# Mutating a nanobody against a DUF3892 protein

The target is a DUF3892 domain-containing protein from Chloroflexota.

Target sequence: MLKPIFSRPKYDGVVEAVHYEDDGQVAWVRAYERRGPTWSDHVLLDRQTLINRLKKGRRFYAGDRNEFQASEFEVSSRIKLVKTKNGEAIVLGKDKAEKDDLGSLPVI

Starting nanobody, numbered sequentially along the chain: QVQLQESGGGLVQAGGSLRLSCAASGSDISDDIMGWYRQAPGKQREFVAISYRTSVVYAGSVKGRFTISRDNAKNTVYLQMNSLEPEDTAVYYCNVVQGFRYYWGQGTQVTVSA

Computed backbone of the complex, before any changes:
């Protein structure tokens, strides 16, 4: 009888709210990040930090911490980095975009 | 509900320093997103520095020169501005986010002369 030693984590970060610059770019997000077997408290990530996380293969999803099970999250779509004419865009669930768009995430 | 009062603005020569203060009343702000924003004449308001718990974010144009800090016992947030440049001239606003609402102070003028 074989038991798996470790289950692969399904995601590495959860973004729960976003602040946009006036030009529509993500300025910063409020998020949780996985810290090995545990999760951080709320952190702020600026645009470039979030981009760097995504480029390093960290998987971020839009979501919220479960109110009754603090180690669990309710997540929706994956946050992705897509190429544009002039650089990169941070998007929710899309494969193409010309600007940042985290969809229905609460804006703060 | 929460009311914010900025202070510490003024006229300073390029290369100089200023420390802005933002005192909050009507609500404890120790667990809220607090920030500094600025608006120069003819420009849009932009974020300068945001603080939440141990997390801090700076605008690229001020990284390494500006430092946001808190004194929760005084319900106050600060912005230490070093190596000031004429381009830092603006009205500086303190804000707090409670729930999903922004609350703003009246602003304090910072003028950096060449």
């Amino acid at each position: 009888m074989l038991k798996p030693i470790f289950s692969r984590p399904k995601y590495d970060g959860v973004v729960e709210a976003v602040h946009y610059e006036d030009d529509g770019q993500v300025a910063w997000v409020r998020a949780y990040e996985r810290r090995g077997p545990t999760w951080s408290d709320h952190v702020l990530l600026d645009r470039q930090t979030l981009i760097n996380r995504l480029k390093k293969g960290r998987r971020f999803y839009a979501g919220d911490r479960n109110e009754f099970q603090a180690s669990e999250f309710e997540v929706s779509s994956r946050i992705k980095l897509v190429k544009t004419k002039n650089g990169e865009a941070i998007v929710l669930g899309k494969d193409k975009a010309e600007k940042d768009d985290l969809g229905s995430l609460p804006v703060i | 509900q929460v009311q914010l009062q900025e202070s510490g603005g003024g006229l300073v020569q390029a290369g100089g320093s200023l420390r802005l203060s933002c005192a909050a009343s009507g609500s404890d702000i120790s667990d809220d997103i607090m920030g500094w924003y600025r608006q120069a004449p003819g420009k849009q308001r932009e974020f300068v520095a945001i603080s939440y718990r141990t997390s801090v974010v700076y605008a690229g144009s001020v990284k390494g020169r500006f430092t946001i800090s808190r004194d929760n016992a005084k319900n106050t947030v600060y912005l230490q501005m070093n190596s000031l440049e004429p381009e830092d001239t603006a009205v500086y606003y303190c804000n707090v986010v409670q729930g999903f609402r922004y609350y703003w102070g009246q602003g304090t003028q910072v003028t950096v002369s060449a």

All structures and outcomes here are computed rather than measured, so real binding may differ.

## 1. Are p.Tyr52Gly, p.Ser55Thr and p.Val97Ile together an upgrade over the starting design?

Yes, they are a predicted upgrade, and this candidate becomes the template, the best design so far and the basis for further mutations. In CDR2, Tyr52 lies against target Arg30, His42 and Leu44 and hydrogen-bonds to His42, whereas glycine only grazes Leu44. Thr55 keeps serine's contacts with target Val43 and Leu44, including a hydrogen bond to the Leu44 backbone. In CDR3, Ile97 trades valine's contact with target Ile108 for light touches on Trp28 and Arg30.

Binder Ile33 also moves from target Trp28 to Arg30 and Leu44. Removing the ring may let the loops settle differently, but this candidate cannot separate the mutations.

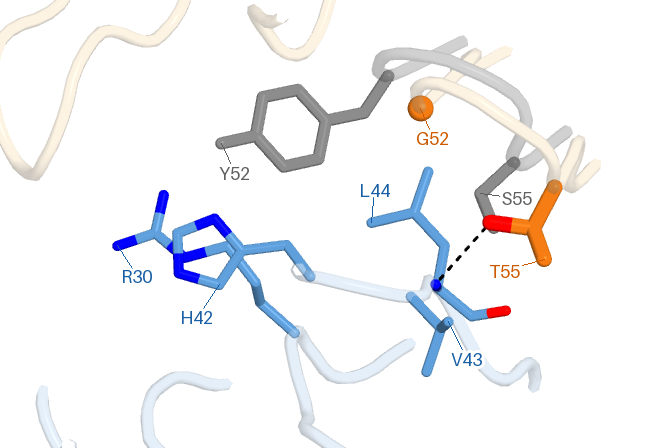
Close-up of p.Ser55Thr and p.Tyr52Gly, with old side chains gray, new ones orange, and target Arg30, His42, Val43 and Leu44 blue. The close-ups each come from a single predicted structure, whose polar contacts are dashed; a bond that most other predictions lack is treated as absent in the text.

## 2. Could p.Tyr102Asn cost the binder some of its grip?

No, the predicted grip tightens, and Asn102 joins the template. Tyrosine at this CDR3 position rests on the target's last residue, Ile108, and hydrogen-bonds to its backbone. Asparagine only brushes it, but binder Phe100 gains contact with target Ala17. A smaller side chain may give the loop room to sit better.

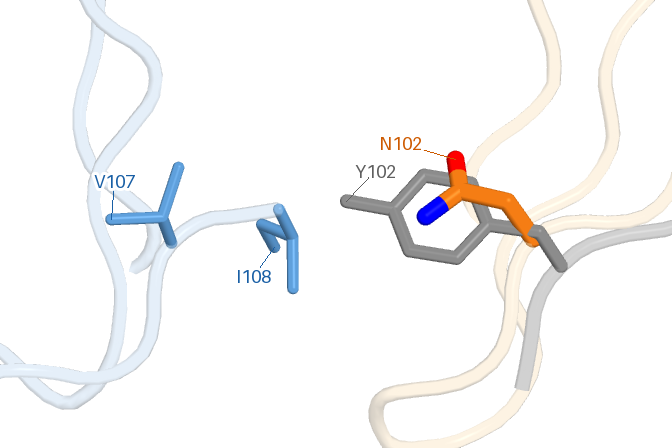
Position 102 with p.Tyr102Asn, beside target Val107 and Ile108.

## 3. What does p.Phe100Leu do to the binder's affinity?

Nothing meaningful; predicted affinity holds steady, and the template keeps Phe100. This CDR3 ring covers target Ala17, Pro106 and Ile108. Leucine loses Ala17 but retains the other two, suggesting that an aliphatic side chain serves this nonpolar patch about as well.

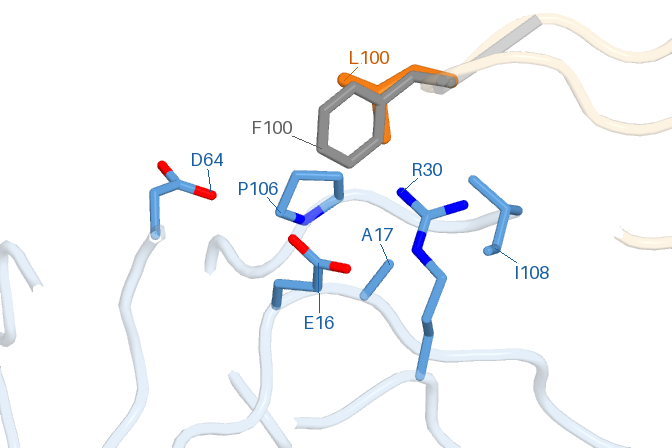
The p.Phe100Leu site among target residues including Ala17, Pro106 and Ile108.

## 4. Would you call the binder stronger or weaker with p.Arg101Val?

Stronger, in the prediction, so Val101 is carried forward. Neither arginine nor valine makes a lasting contact with the target from this CDR3 position, and the contacts leave the gain unexplained. An effect on loop shape or overall charge is possible.

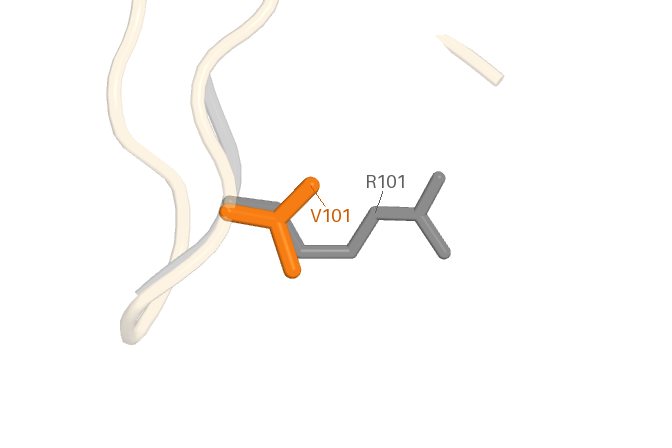
Close-up of p.Arg101Val, with no target residue near enough to draw.

## 5. Is binding better after p.Ser51Arg, p.Ile97Phe and p.Gly99Leu, or not?

It is predicted to be far worse, and the template stands. The nanobody docks in a different orientation. Ile97, which in the template now nestles against target Trp28 and Ile108, becomes a phenylalanine lying on Leu44, Leu45, Asp46 and Thr49. The backbone hydrogen bond from CDR3's Gly99 to target Arg30 disappears, as does the faint contact between CDR2's Ser51 and target Leu44. Every replacement adds bulk, which suggests crowding without identifying its source.

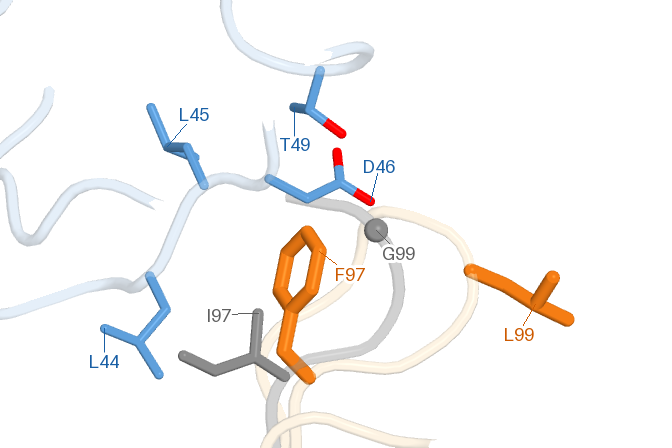
The p.Ile97Phe and p.Gly99Leu sites near target Leu44, Leu45, Asp46 and Thr49, with the template overlaid on the candidate's pose.

## 6. Would p.Ile50Lys and p.Ile97Ala be worth keeping for binding?

No, predicted binding declines steeply, and both are dropped. No reliable docked arrangement emerges. In the template, CDR2's Ile50 sits on target Trp28 and Leu44, while Ile97 meets Trp28 and Ile108. Lysine would bring a charge onto this hydrophobic surface and alanine would cover less of it, so either could be responsible.

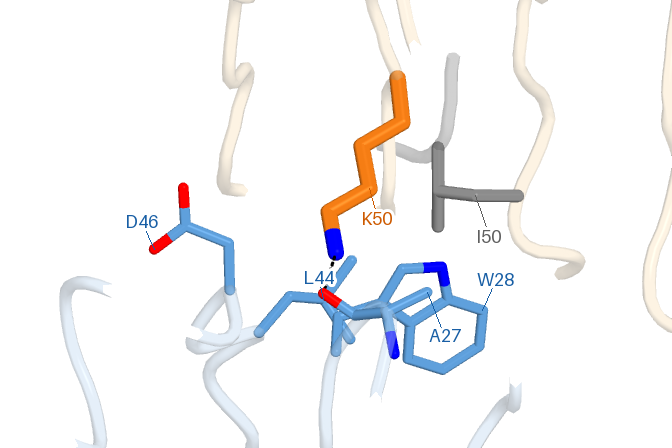
Close-up of p.Ile50Lys with target Ala27, Trp28, Leu44 and Asp46.

## 7. Are p.Ile29Thr and p.Asp31Gly an upgrade over the template?

Yes, the pair is a computed upgrade, and both enter the template. These CDR1 positions hardly engage the target: 29 has no persistent contact, and 31 skims target His42 before and after. The gains appear elsewhere. Binder Ile33 regains target Trp28, while binder Arg53 settles against target Asp41 and forms a backbone hydrogen bond with His42. A more accommodating CDR1 may help its neighbors fit, though neither mutation can be credited alone.

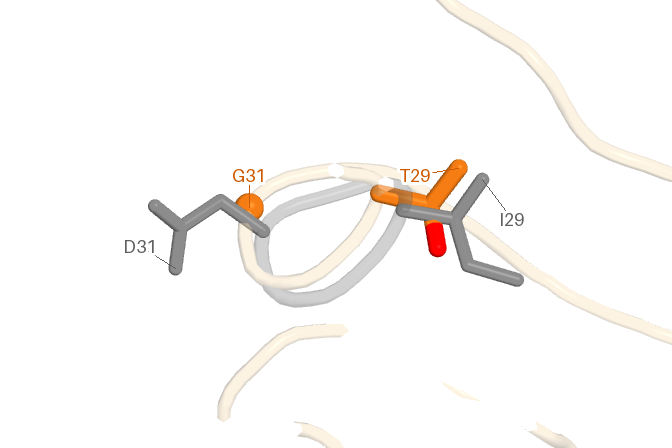
Close-up of p.Asp31Gly and p.Ile29Thr, with no target residue within drawing range.

## 8. Could p.Gly52Tyr loosen the binder's hold on the target?

Yes, the modelled hold loosens greatly, so glycine stays. The restored tyrosine presses on target His42 and Leu44, which glycine scarcely reaches. However, binder Arg53 loses its packing on target Asp41 and its backbone hydrogen bond with His42, and binder Thr55 leaves target Val43. The ring seems to prop CDR2 away from the target. This hints that its removal helped candidate 1, although the surrounding sequence has since changed.

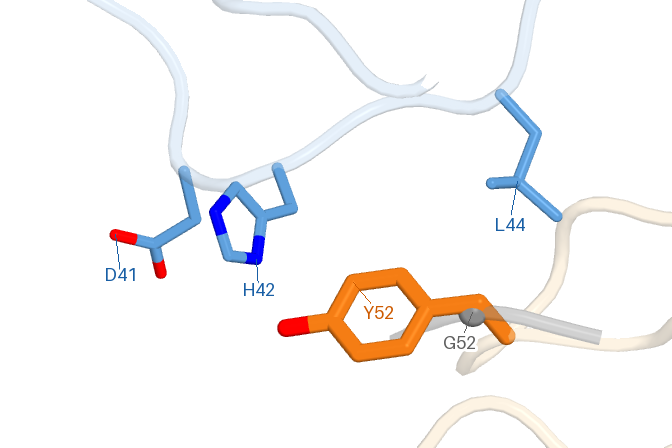
The p.Gly52Tyr site facing target Asp41, His42 and Leu44.

## 9. How does p.Asn102Gln affect affinity?

Expected affinity is about the same, and Asn102 remains. The longer amide lightly touches target Val107 as well as Ile108, while binder Phe100 loses target Ala17 and Ile108. The modelled interface appears to tolerate this rearrangement at its edge.

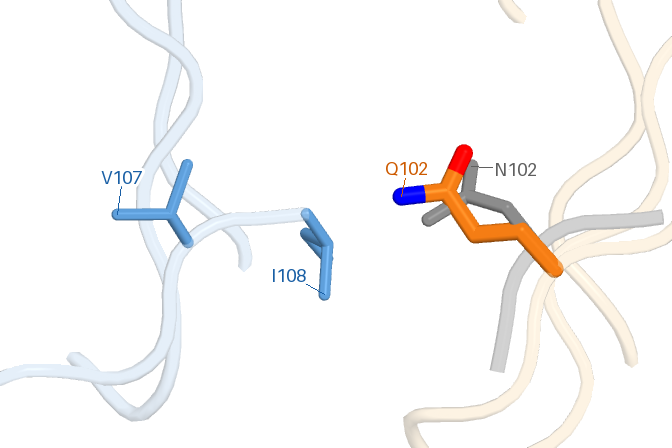
Close-up of p.Asn102Gln next to target Val107 and Ile108.

## 10. Does p.Ile97Phe alone make a stronger or weaker binder?

A much weaker one is predicted, and the template keeps Ile97. With no dependable placement of the nanobody, there are no new contacts to read. Isoleucine fits against target Trp28 and Ile108, where a rigid ring is probably too large. This mutation could by itself account for the decline in candidate 5.

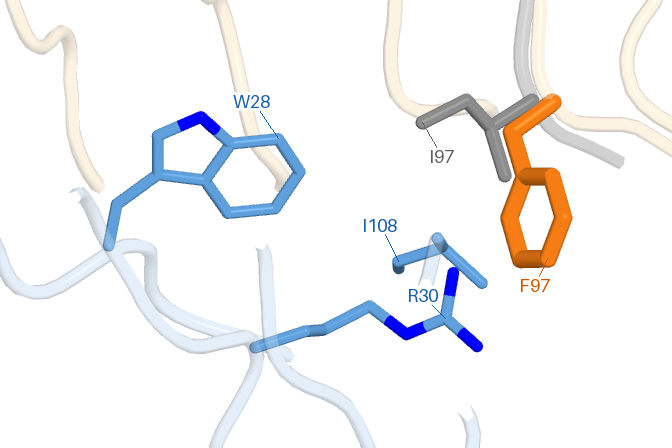
The p.Ile97Phe variant laid onto the template's pose, with target Trp28, Arg30 and Ile108.

## 11. Is binding better with p.Arg53Lys and p.Asn102Lys, or not?

Not better; it is predicted to be essentially unchanged, and neither is adopted. In CDR2, Lys53 preserves arginine's salt bridge to target Asp41 and the backbone hydrogen bond with His42, though it no longer lies against His42. Lys102 rests on target Ile108, which binder Phe100 gives up. Keeping a positive charge at 53 appears to preserve most of the local chemistry.

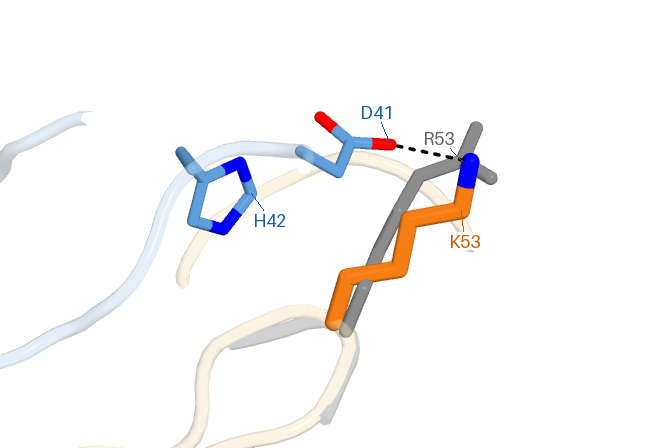
Close-up of p.Arg53Lys opposite target Asp41 and His42.

## 12. Would p.Asn102Lys be worth adopting by itself?

Not especially; computed binding barely changes, so the template stays. Lysine again leans on target Ile108 more than asparagine does, presumably through its hydrocarbon stem, and binder Phe100 again loses that contact. The exchange looks even. Comparison with candidate 11 suggests that p.Arg53Lys is also roughly neutral.

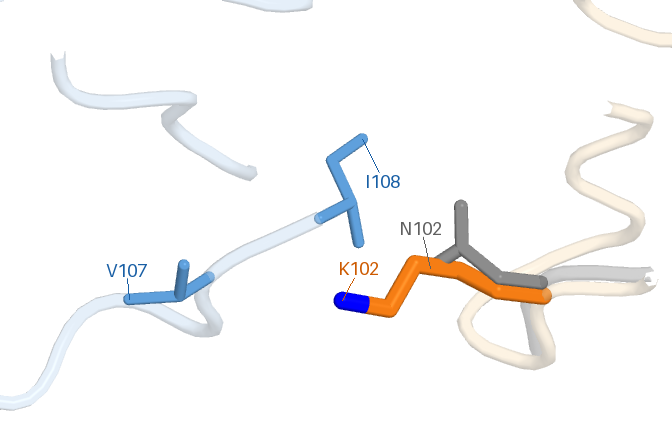
The p.Asn102Lys site alongside target Val107 and Ile108.

## 13. Are p.Ser51Tyr, p.Arg53Ser and p.Ile97Val an upgrade over the template?

No, they are a large predicted downgrade and are discarded. The candidate finds no convincing fit on the target. Tyrosine adds bulk where Ser51 just reaches target Leu44, serine cannot make Arg53's salt bridge to target Asp41, and valine shortens the side chain facing target Trp28 and Ile108. The starting design docks with Val97, which casts some suspicion on the CDR2 mutations, but none is isolated here.

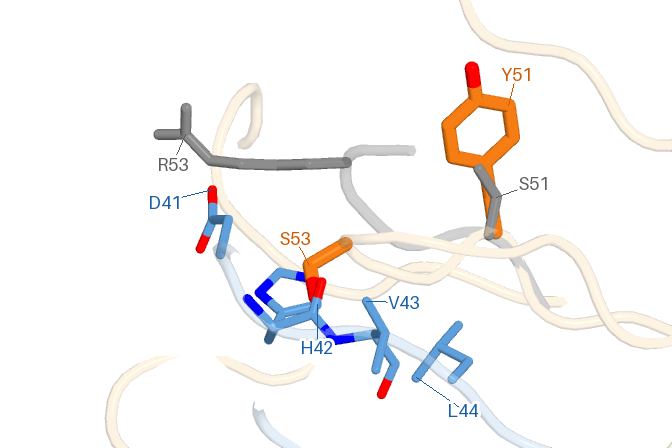
The variant with p.Arg53Ser and p.Ser51Tyr laid onto the template's pose, beside target Asp41, His42, Val43 and Leu44.

## 14. Could p.Arg53Ile, p.Phe100Tyr and p.Asn102Lys cost the binder some grip?

No, the predicted grip stays much as before, and the template is retained. Ile53 gives up the salt bridge, yet still contacts target Asp41 and His42 and keeps the backbone hydrogen bond. Tyr100 stays on target Pro106 and exchanges Ala17 and Ile108 for hydrogen bonds to Glu16 and Asp64. Lys102 takes up target Ile108. The charge at 53 may be dispensable, unless tyrosine's new bonds are compensating for it.

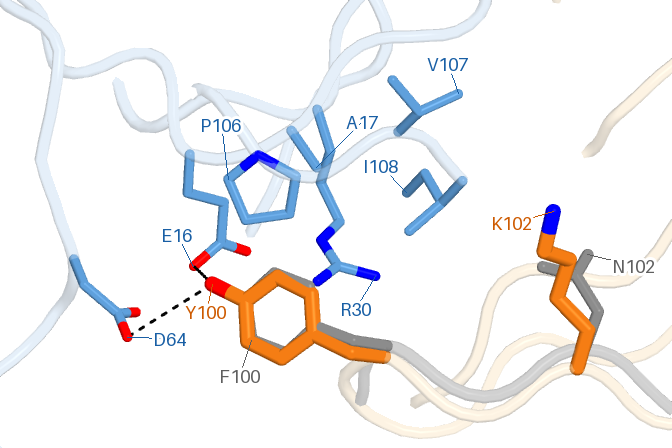
Close-up of p.Phe100Tyr and p.Asn102Lys with target residues including Glu16, Asp64, Pro106 and Ile108.

## 15. What does p.Ile50His do to affinity for the target?

It lowers predicted affinity sharply, so Ile50 stays. No trustworthy complex is obtained. Histidine puts a flat, polar ring where a branched hydrocarbon meets target Trp28 and Leu44. Its shape, its polarity or both may be unsuitable.

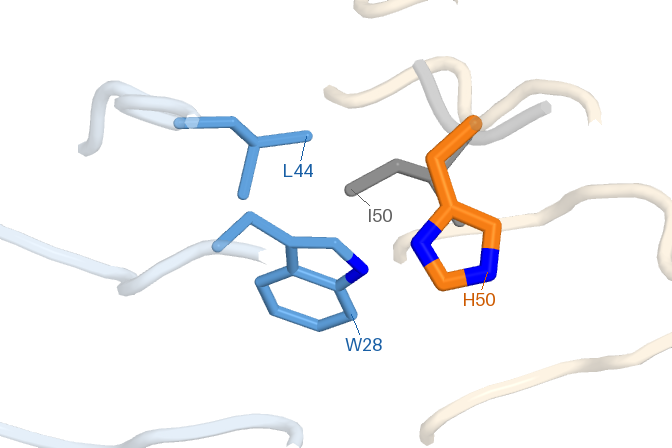
The p.Ile50His site with target Trp28 and Leu44.

## 16. With p.Ile97Pro and p.Phe100Ile, is the binder stronger or weaker?

Far weaker, as modelled, and neither mutation is kept. The docking is too uncertain to give contacts. Proline would constrain the CDR3 backbone and remove isoleucine's reach toward target Trp28 and Ile108, while Ile100 replaces the ring on target Ala17, Pro106 and Ile108. Since leucine is tolerated at 100, proline is the likelier cause, though this is unproven.

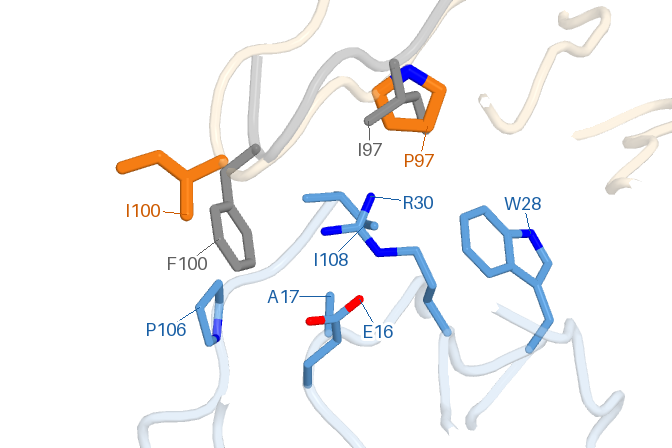
Close-up of p.Phe100Ile and p.Ile97Pro among target residues including Trp28, Pro106 and Ile108.

## 17. Is binding better after p.Asn102Phe, or not?

No, it is predicted to be worse, and asparagine remains. The ring makes fuller contact with target Ile108, but framework residues Tyr37 and Gln44 lose target His19 and Asp22, respectively. Binder Arg53 also loses its backbone hydrogen bond with target His42. Both tyrosine and phenylalanine do less well than asparagine here, suggesting that a ring at 102 disturbs the wider fit.

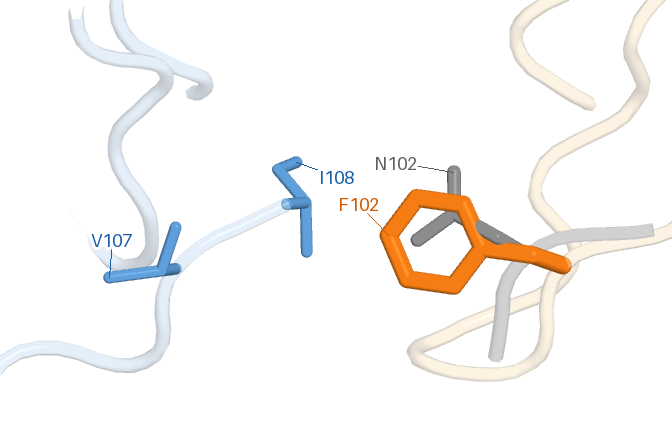
Position 102 with p.Asn102Phe, near target Val107 and Ile108.

## 18. Would p.Ile33Glu, p.Ser51Trp and p.Thr55Leu be worth keeping?

No, expected binding falls a long way, and the template stands. In CDR1, Glu33 gains a salt bridge to target Arg30 and a hydrogen bond to His42, but abandons Trp28. Trp51, like serine, only grazes target Leu44. Leu55 still touches Leu44 but loses Val43 and the hydrogen bond to the Leu44 backbone.

Elsewhere, binder Gln44 leaves target Asp22, binder Glu46 comes close to that like charge, and binder Arg53 loses its backbone hydrogen bond. The new polar contacts apparently cannot offset these changes, and no single mutation can be blamed.

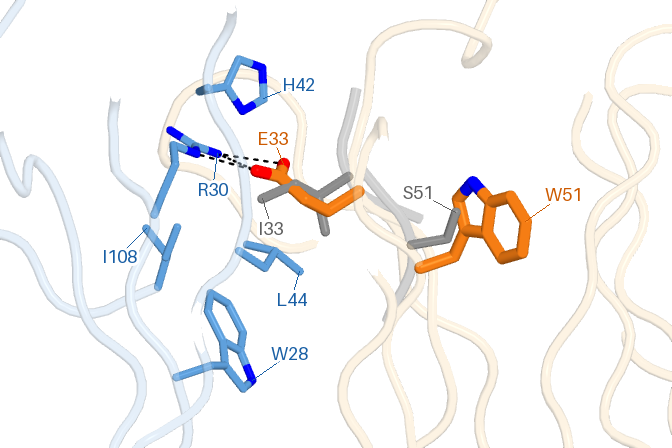
Close-up of p.Ile33Glu and p.Ser51Trp with target Trp28, Arg30, His42, Leu44 and Ile108.

## 19. Is p.Ile50Phe an upgrade over the template?

No, it is a major predicted downgrade, and Ile50 is retained. Phenylalanine still contacts target Trp28 and Leu44, but the nanobody shifts. Binder Gln44 loses target Asp22, binder Phe100 loses target Ala17, and binder Arg53's backbone hydrogen bond with target His42 breaks. Together with the histidine result, this suggests that the site needs the right shape as well as hydrophobicity.

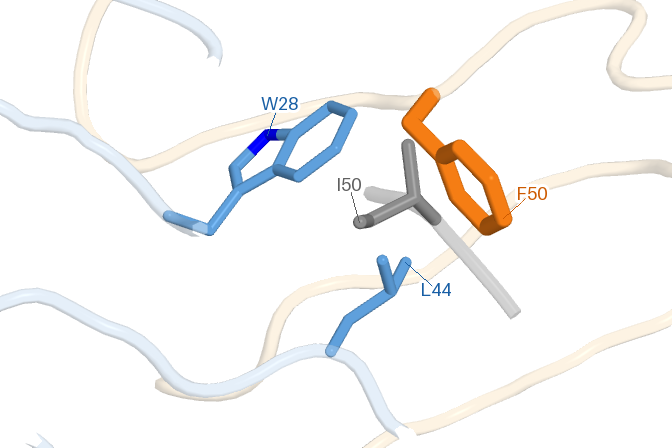
Close-up of p.Ile50Phe against target Trp28 and Leu44.

## Which design comes out best?

Candidate 7 does, with a confidently modelled interface and far better predicted binding than the starting nanobody. It carries p.Ile29Thr, p.Asp31Gly, p.Tyr52Gly, p.Ser55Thr, p.Val97Ile, p.Arg101Val and p.Tyr102Asn.

Final sequence: QVQLQESGGGLVQAGGSLRLSCAASGSDTSGDIMGWYRQAPGKQREFVAISGRTTVVYAGSVKGRFTISRDNAKNTVYLQMNSLEPEDTAVYYCNVIQGFVNYWGQGTQVTVSA

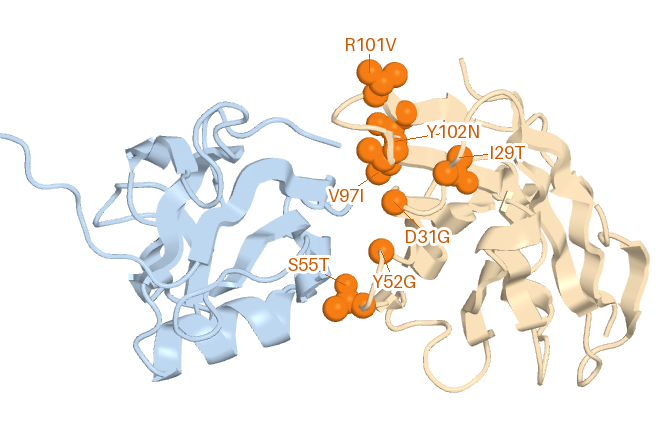
The whole final complex, with the target pale blue, the binder pale orange and side chains that differ from the start as orange spheres.

## What does this target want from a binder?

The predictions favor branched hydrocarbon side chains around target Trp28, Leu44 and Ile108. Binder Ile50 and Ile97 have the clearest support, and Ile33 covers the same region. Framework Tyr37 and Phe47 add packing near target His19, and Lys63 pairs with target Asp46, although these positions are never varied.

Along target Asp41 to Leu44, the predictions favor a close-fitting CDR2, with glycine at 52, a small hydroxyl side chain at 55 and a backbone hydrogen bond from 53 to His42. Arginine or lysine at 53 complements Asp41, though the charge may be optional. In CDR3, Gly99's backbone bonds to target Arg30, phenylalanine or leucine suits 100, valine is preferred to arginine at 101, and a nonaromatic polar residue suits 102.

The predictions disfavor rings at binder positions 50, 52, 97 and 102. Bulk at 51 and charge at 33 or 50 are also suspect, but appear only alongside other mutations. Above all, they favor side chains that let the whole nanobody sit closely, even when a larger one would make more contact locally.